Mutating a minibinder against a ricin B lectin domain protein

The target was a ricin B lectin domain-containing protein from Pseudomonadota.

Target sequence: MSTQQKIIQWQLNTSFAIGVPDQISGSPLVLSKISGGRNAIWDVDLAKNVILLTASGNTLAIDFANGQAGNQVPLVLSPYNGTPTPTQQWSFLIKGGYITSLANTSLVIDVKSRVATDGQPIWGYTFNGSPAQQWKAYDPFAALALIENEAAEPA

Starting binder sequence: DFEESTRGFAAFMEITVDELKANPTLFRQFLKAHSLLRNVRSPGSQSKAIAYARKVKRDFRAQRAQ

The two are predicted to dock like this:
Amino acid sequence: MSTQQKIIQWQLNTSFAIGVPDQISGSPLVLSKISGGRNAIWDVDLAKNVILLTASGNTLAIDFANGQAGNQVPLVLSPYNGTPTPTQQWSFLIKGGYITSLANTSLVIDVKSRVATDGQPIWGYTFNGSPAQQWKAYDPFAALALIENEAAEPA
Amino acid sequence: DFEESTRGFAAFMEITVDELKANPTLFRQFLKAHSLLRNVRSPGSQSKAIAYARKVKRDFRAQRAQ
Repeated sequence: MSTQQKIIQWQLNTSFAIGVPDQISGSPLVLSKISGGRNAIWDVDLAKNVILLTASGNTLAIDFANGQAGNQVPLVLSPYNGTPTPTQQWSFLIKGGYITSLANTSLVIDVKSRVATDGQPIWGYTFNGSPAQQWKAYDPFAALALIENEAAEPA
Repeated sequence: DFEESTRGFAAFMEITVDELKANPTLFRQFLKAHSLLRNVRSPGSQSKAIAYARKVKRDFRAQRAQ
């Protein structure tokens, strides 16, 4: 009972969150509009430091491709059996506003090229503090509130 | 967690938590929206859960405007 259901919103553009195109092992993490057709709801397990796809029944976790933490390594879903591997472990607390790998604390979750496009690749990247690396986990309704307010603020 | 979701839904509805808890019809609609999000198993079911929450807000605002 340590998981919390979250949408993990990109702080550069809060219309986008972390999502996946498919609920299968190896599916890449991509930017996803919360109102779009990609799953963007995660169970965050603060006790195990894992981020689990709700749609998978918490059997798939955010990981580095091939279980190898590194700079510019794509992030993917990988099987989770209840005991995380080091590359499946992430902290929201080591660097406030960033999602830091516990396999290598110099690495954070980052949006490739800072492009706010549905489907934009998400990868592990060396921490640099840029807006491309800033995230916040919200209750899904709180995230909808932000999206509704943003959409209701015409120029 | 349920308390966080209650606060989030009240924020989404643009009302206070006390107002949400004091409205039995709206609170039941919150519980349904919450259940739909907990049972997301596909991109389609996520979209339906979000659409339901938006319908609840739209109907609530329409009543308030009367």

All structures and binding outcomes here were predicted by computation, and none was measured in an assay.

The first mutant put valine in place of the binder's Phe9, isoleucine in place of Val40, lysine in place of Arg54 and glutamine in place of Lys57. Phe9, in helix 1, had rested against the target's Phe141, and Val40, in a loop, had grazed its Thr54 and Ala55. In helix 4, Arg54 had formed a salt bridge with the target's Glu148, which Lys57 only brushed. The predicted effect on affinity was strongly detrimental. No reliable bound arrangement emerged, and no single mutation could be blamed. The starting sequence remained the working design.

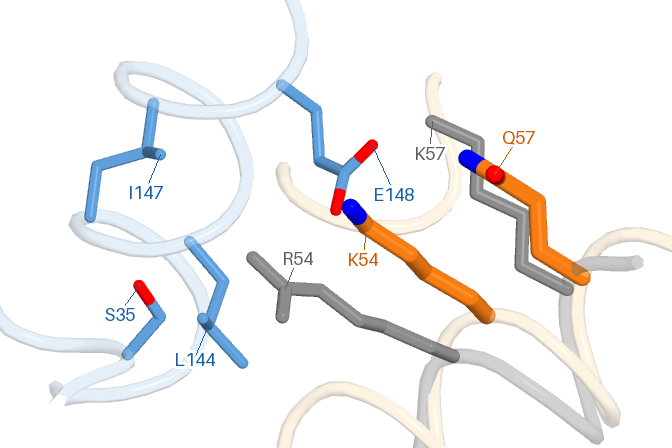
Lysine in place of Arg54 and glutamine in place of Lys57, superposed near the target's Ser35, Leu144 and Glu148, with old side chains gray, new ones orange and target residues blue. Here and below, any dashes link polar atoms that lie close in one sampled model; some don't hold up in repeat predictions, and the text doesn't count them.

The next mutant had only leucine in place of Phe9, the binder ring lying against the target's Phe141. Under this mutation, modelled binding was far worse, with no dependable pose. Leucine is hydrophobic too, so the position probably needed the size or flat shape of the phenyl ring.

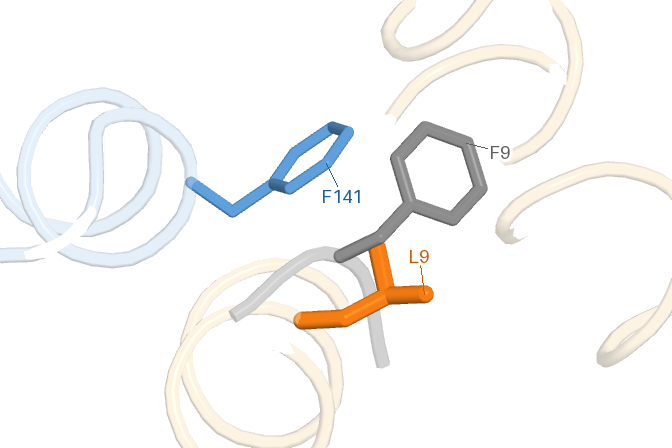
Leucine in place of Phe9, beside the target's Phe141.

Then came histidine in place of Arg41, a binder loop residue that had lightly touched the target's Thr54 and Ala55. Our calculations indicated that this favored complex formation. The histidine made no consistent contact with the target, so the contacts did not explain the gain. This mutant became the working design.

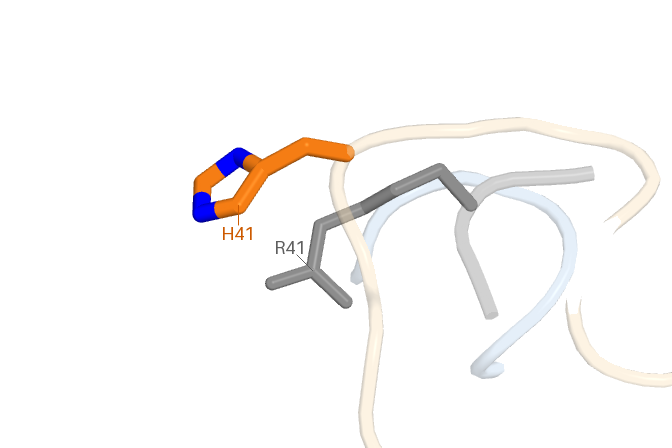
Histidine in place of Arg41, with the two binders superposed and no target residue close enough to draw.

Another mutant combined aspartate in place of Glu4, glutamine in place of Arg38, serine in place of Pro43 and isoleucine in place of Ala53. Glu4, in helix 1, had made a salt bridge to the target's Lys6 and both touched Asp139 and hydrogen-bonded to its backbone. The binder's Arg38, in helix 3, had skimmed the target's Thr3 and Gln5. In helix 4, Pro43 had a backbone hydrogen bond to the target's own Arg38, and Ala53 sat against its Phe141. With these mutations, the binder was expected to bind much less tightly, and it could not be placed with confidence. Aspartate may have been too short for the salt bridge, or isoleucine too bulky beside Phe141, but neither was tested alone.

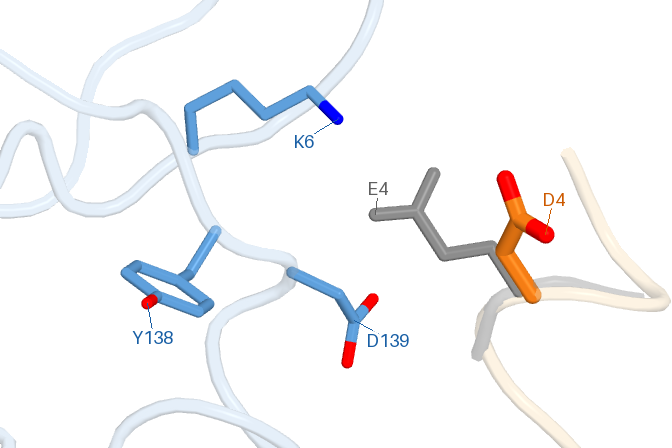
Aspartate in place of Glu4, superposed near the target's Lys6, Tyr138 and Asp139.

Next were tyrosine in place of Phe12, leucine in place of Phe30, lysine in place of Gln46 and leucine in place of Ile50. Phe12, in helix 1, had covered the target's Leu144, Ala145 and Glu148, and Phe30, in helix 3, had met its Phe141. From helix 4, Gln46 had touched the target's Arg38, Ile41 and Thr54, and Ile50 its Gly36 and Leu144. The computed effect on affinity was severely detrimental, leaving no credible pose. Reshaping several hydrophobic contacts while bringing a positive charge near a target arginine may have been too much at once.

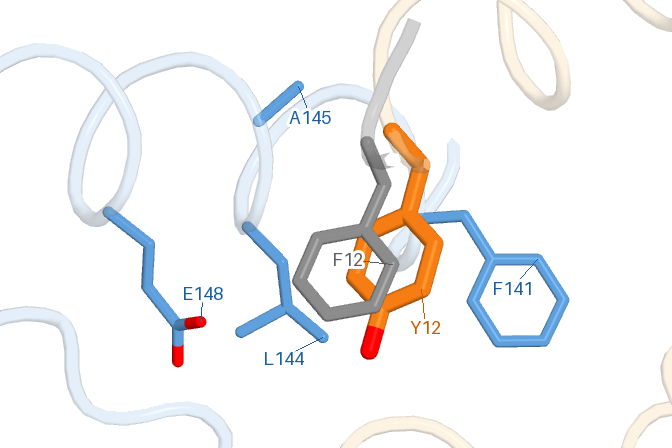
Tyrosine in place of Phe12, superposed near the target's Phe141, Leu144, Ala145 and Glu148.

A single mutation followed, asparagine in place of Phe12, whose ring had lain along the target helix at Leu144, Ala145 and Glu148. Under it, predicted binding was much worse, and no settled complex appeared. A small polar amide was probably poor cover for this largely hydrophobic surface.

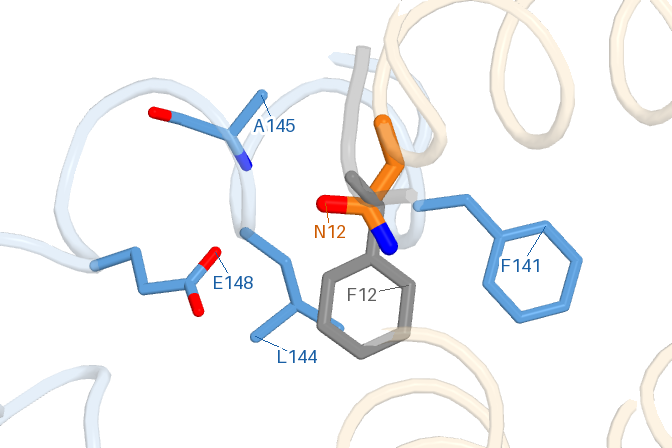
Asparagine in place of Phe12, with the target's Phe141, Leu144, Ala145 and Glu148.

The following mutant carried valine in place of Ser5, leucine in place of Phe12, asparagine in place of Arg38 and asparagine in place of Gln46. Ser5, in helix 1, had hydrogen-bonded to the target's Asp139. As before, Phe12 had lain on the target helix, Arg38 near the target's N-terminus, and Gln46 against the target's Ile41 and nearby loop. Our calculations indicated that the set strongly disfavored complex formation, and the pose was uncertain. Valine lacks serine's hydroxyl and leucine covers less surface than phenylalanine, so either could have contributed.

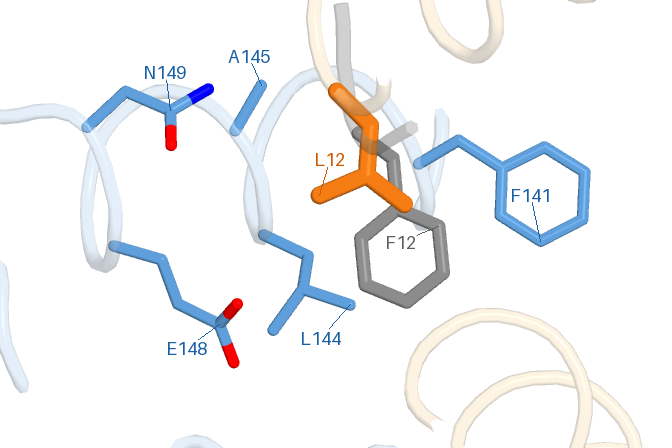
Leucine in place of Phe12, with the target's Phe141, Leu144, Ala145, Glu148 and Asn149.

Then we had tyrosine in place of Glu4, tryptophan in place of Phe9, glutamine in place of Phe12 and aspartate in place of Gln46. These binder residues had engaged the target at Lys6, Phe141, Leu144 and Ile41, respectively, among other places. With the new side chains, the binder was expected to bind far less tightly. No trustworthy pose remained to show whether the missing negative charge at position 4, the altered rings or the aspartate mattered most.

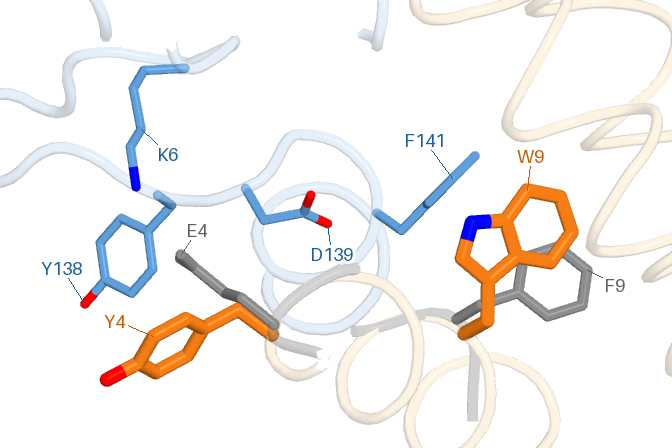
Tyrosine in place of Glu4 and tryptophan in place of Phe9, superposed near the target's Lys6, Asp139 and Phe141.

The next mutation was serine in place of Gly44, near the start of binder helix 4, which had only just reached the target's Arg38. Its predicted effect on affinity was strongly detrimental. The serine found no steady partner, and the binder's Ile50 lost contact with the target's Gly36. Those changes hardly explained so large a drop, though glycine may have allowed a backbone shape that serine disfavors. The working design still carried only the His41 mutation.

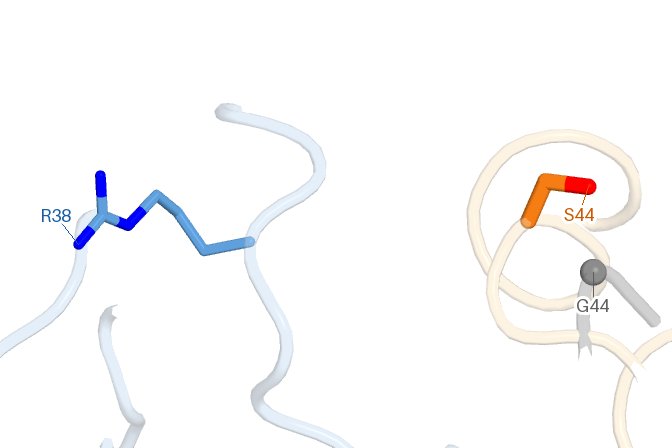
Serine in place of Gly44, near the target's Arg38.

Another mutant had phenylalanine in place of Leu37, in binder helix 3. The leucine had nestled against the target's Pro140 and Phe141, with a backbone hydrogen bond to its Gln5. Under this mutation, modelled binding was far better. Phe37 kept those contacts and also reached the target's Ile41. The binder's Phe12 and His34 now met Phe141 too, and His41 gained a backbone hydrogen bond to the target's Gln23. In exchange, the binder's Val40, Ile50 and Arg54 lost contacts with the target's Gly57, Gly36 and Ser35 backbone, respectively. The larger ring probably filled a hydrophobic hollow and reseated the binder around Phe141. This became the working design.

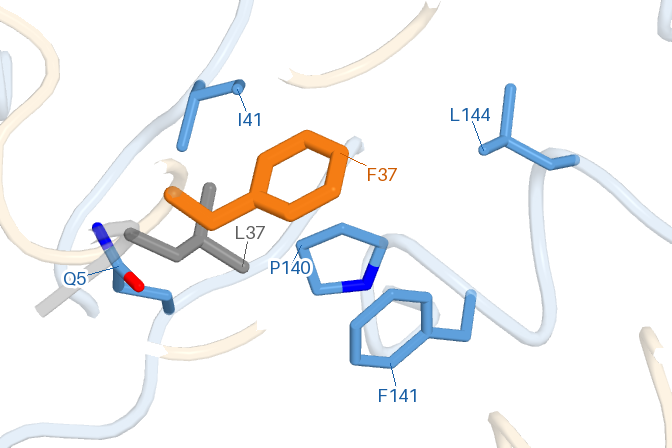
Phenylalanine in place of Leu37, among the target's Gln5, Ile41, Pro140, Phe141 and Leu144.

On that background came glycine in place of Asp1, leucine in place of Phe30, tyrosine in place of Phe37 and valine in place of Lys57. Asp1 had brushed the target's Thr3 and Gln4, both rings had touched its Phe141, and Lys57 had by now formed a salt bridge with its Glu148. Our calculations indicated that these mutations heavily disfavored complex formation, with no convincing pose. The altered rings and the removal of the lysine's charge were all plausible causes.

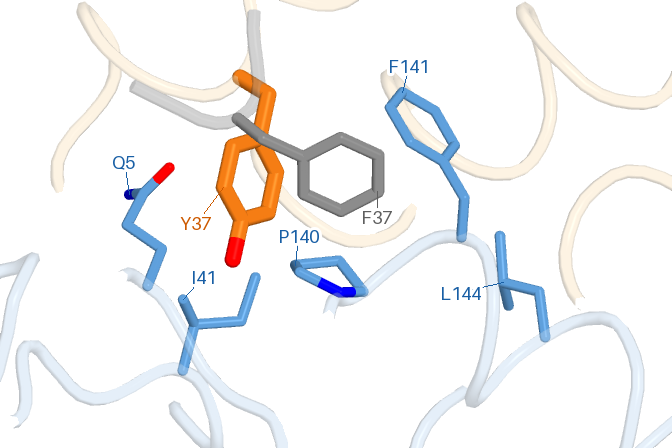
Tyrosine in place of Phe37, superposed among the target's Gln5, Ile41, Pro140, Phe141 and Leu144.

Next was glutamine in place of Glu14, a binder loop residue in glancing contact with the target's Ala152. With it, the binder was expected to bind less tightly. Gln14 grazed the target's Asn149 instead, and the binder's Arg38 came to rest on the target's Gln5. Neither shift accounted for the loss, and the mutation was set aside.

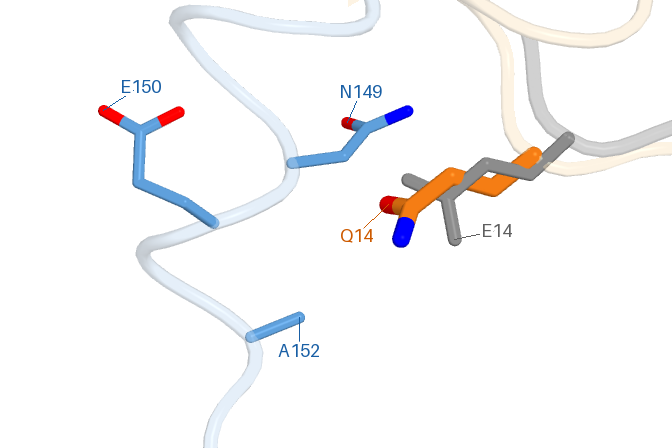
Glutamine in place of Glu14, near the target's Asn149, Glu150 and Ala152.

Then came serine in place of Gly8, in binder helix 1, which had lain just within reach of the target's Asp139, Phe141 and Ala142. Essentially no effect on affinity was predicted. Ser8 settled against Asp139 while the binder's His34 lost touch with Phe141, perhaps an even trade. The working design stayed as it was.

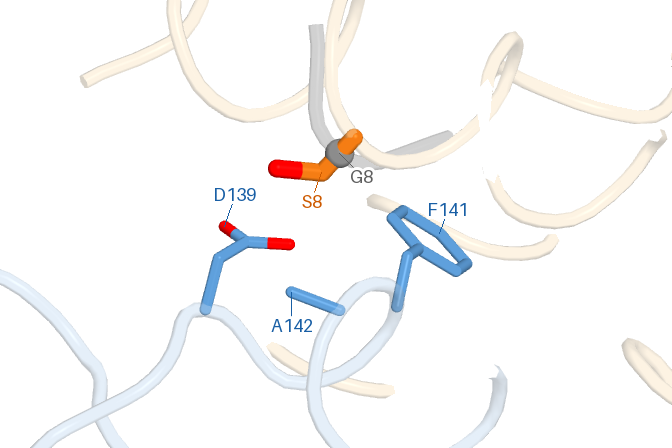
Serine in place of Gly8, beside the target's Asp139, Phe141 and Ala142.

The following mutant combined serine in place of Gly8 and glutamine in place of Glu14 with arginine in place of His34 and arginine in place of His41. The first two positions had only skimmed the target. His34, in helix 3, had leaned on the target's Phe141, and His41 had its backbone bond to Gln23. Under these mutations, predicted binding was better. Ser8 lay against the target's Asp139 and Phe141, Gln14 grazed its Asn149, and Arg34 kept the Phe141 contact. Arg41, the starting residue restored, kept the Gln23 bond, hydrogen-bonded to the backbone of the target's Thr54 and touched its Ala55. Since neither Ser8 nor Gln14 had helped alone, the arginines or the combination may have been responsible. Histidine had earlier been favored at position 41, so any benefit of arginine there probably depended on its surroundings. All four mutations entered the working design.

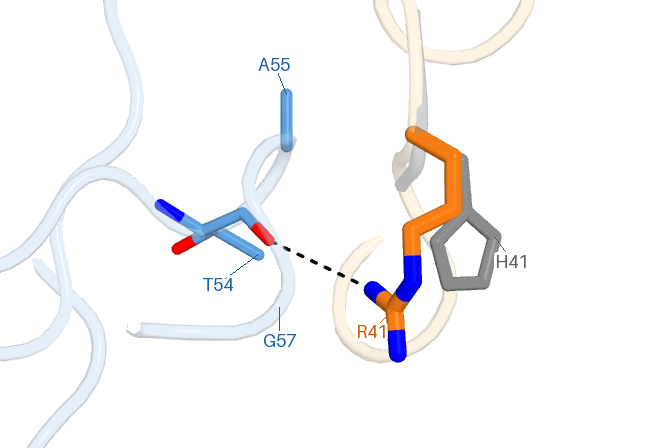
Arginine in place of His41, near the target's Thr54, Ala55 and Gly57.

Another mutant had methionine in place of Phe9, glutamate in place of Phe12, alanine in place of Ile50 and histidine in place of Arg54. Both rings had pressed on the target's Phe141, with Phe12 also spanning Leu144, Ala145 and Glu148. Ile50 had touched the target's Ile34 and Leu144, and Arg54 had a hydrogen bond to its Ser35 and a salt bridge to Glu148. Our calculations indicated that this set greatly disfavored complex formation, and no firm pose was found. Lost hydrophobic bulk, a broken salt bridge and a new acid near Glu148 could each have played a part.

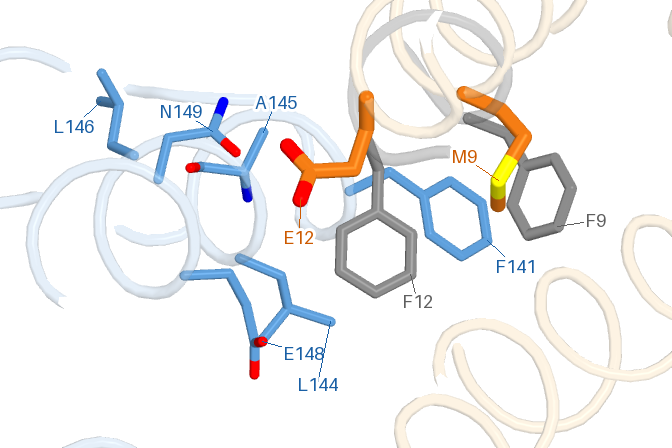
Glutamate in place of Phe12 and methionine in place of Phe9, superposed near the target's Phe141, Leu144, Ala145 and Glu148.

Then tyrosine in place of Phe37 was tried alone. The ring had been tucked against the target's Ile41, Pro140, Phe141 and Leu144, with its backbone bonded to Gln5. With tyrosine, the binder was expected to bind much less tightly, and the model gave no reliable pose. Only a hydroxyl had been added, which suggested that a hollow able to take leucine or phenylalanine had no room or partner for a polar tip. Phe37 stayed.

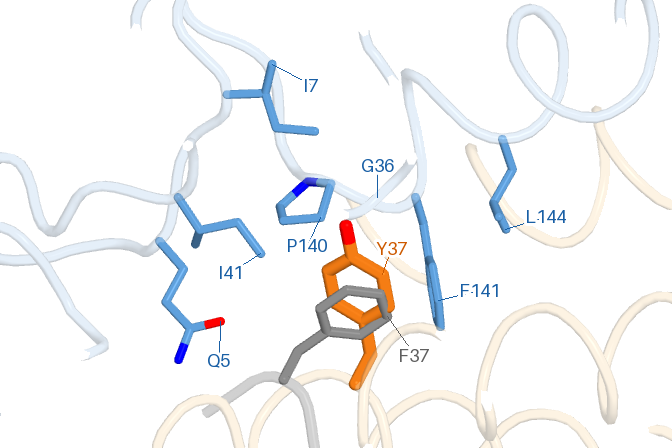
Tyrosine in place of Phe37, among the target's Gln5, Ile7, Gly36, Ile41, Pro140, Phe141 and Leu144.

The best design overall thus differed from the start by serine in place of Gly8, glutamine in place of Glu14, arginine in place of His34 and phenylalanine in place of Leu37. It was predicted to bind far better than the starting binder, with a confidently modelled interface.

Final binder sequence: DFEESTRSFAAFMQITVDELKANPTLFRQFLKARSLFRNVRSPGSQSKAIAYARKVKRDFRAQRAQ

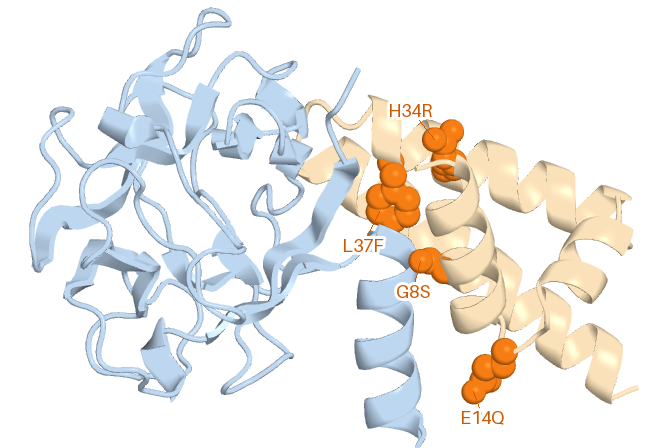
The whole final complex, with the target pale blue, the binder pale orange and side chains that differ from the start as orange spheres.

For this target, the predictions favor a mostly hydrophobic cradle around its Phe141, built from the binder's Phe9, Phe12, Phe30, Ala33 and Phe37 and edged by Ser8 and Arg34, with Ile50 covering the target's nearby Leu144. Single mutations support phenylalanine at binder positions 9, 12 and 37, and glycine at 44.

Around that core, the favored design has polar partners: the binder's Glu4 for the target's Lys6, Ser5 for Asp139, Arg54 for Glu148 and Ser35, and Gln46 and Arg41 for backbone groups on the target. These were changed only in groups, apart from position 41, where the preference seemed to depend on context, so their individual worth is less certain. The predictions argue most clearly against leucine at binder position 9, a small polar residue at 12, a hydroxyl on the ring at 37 and serine at 44, and every mutant that changed either helix 1 ring at the interface fared far worse.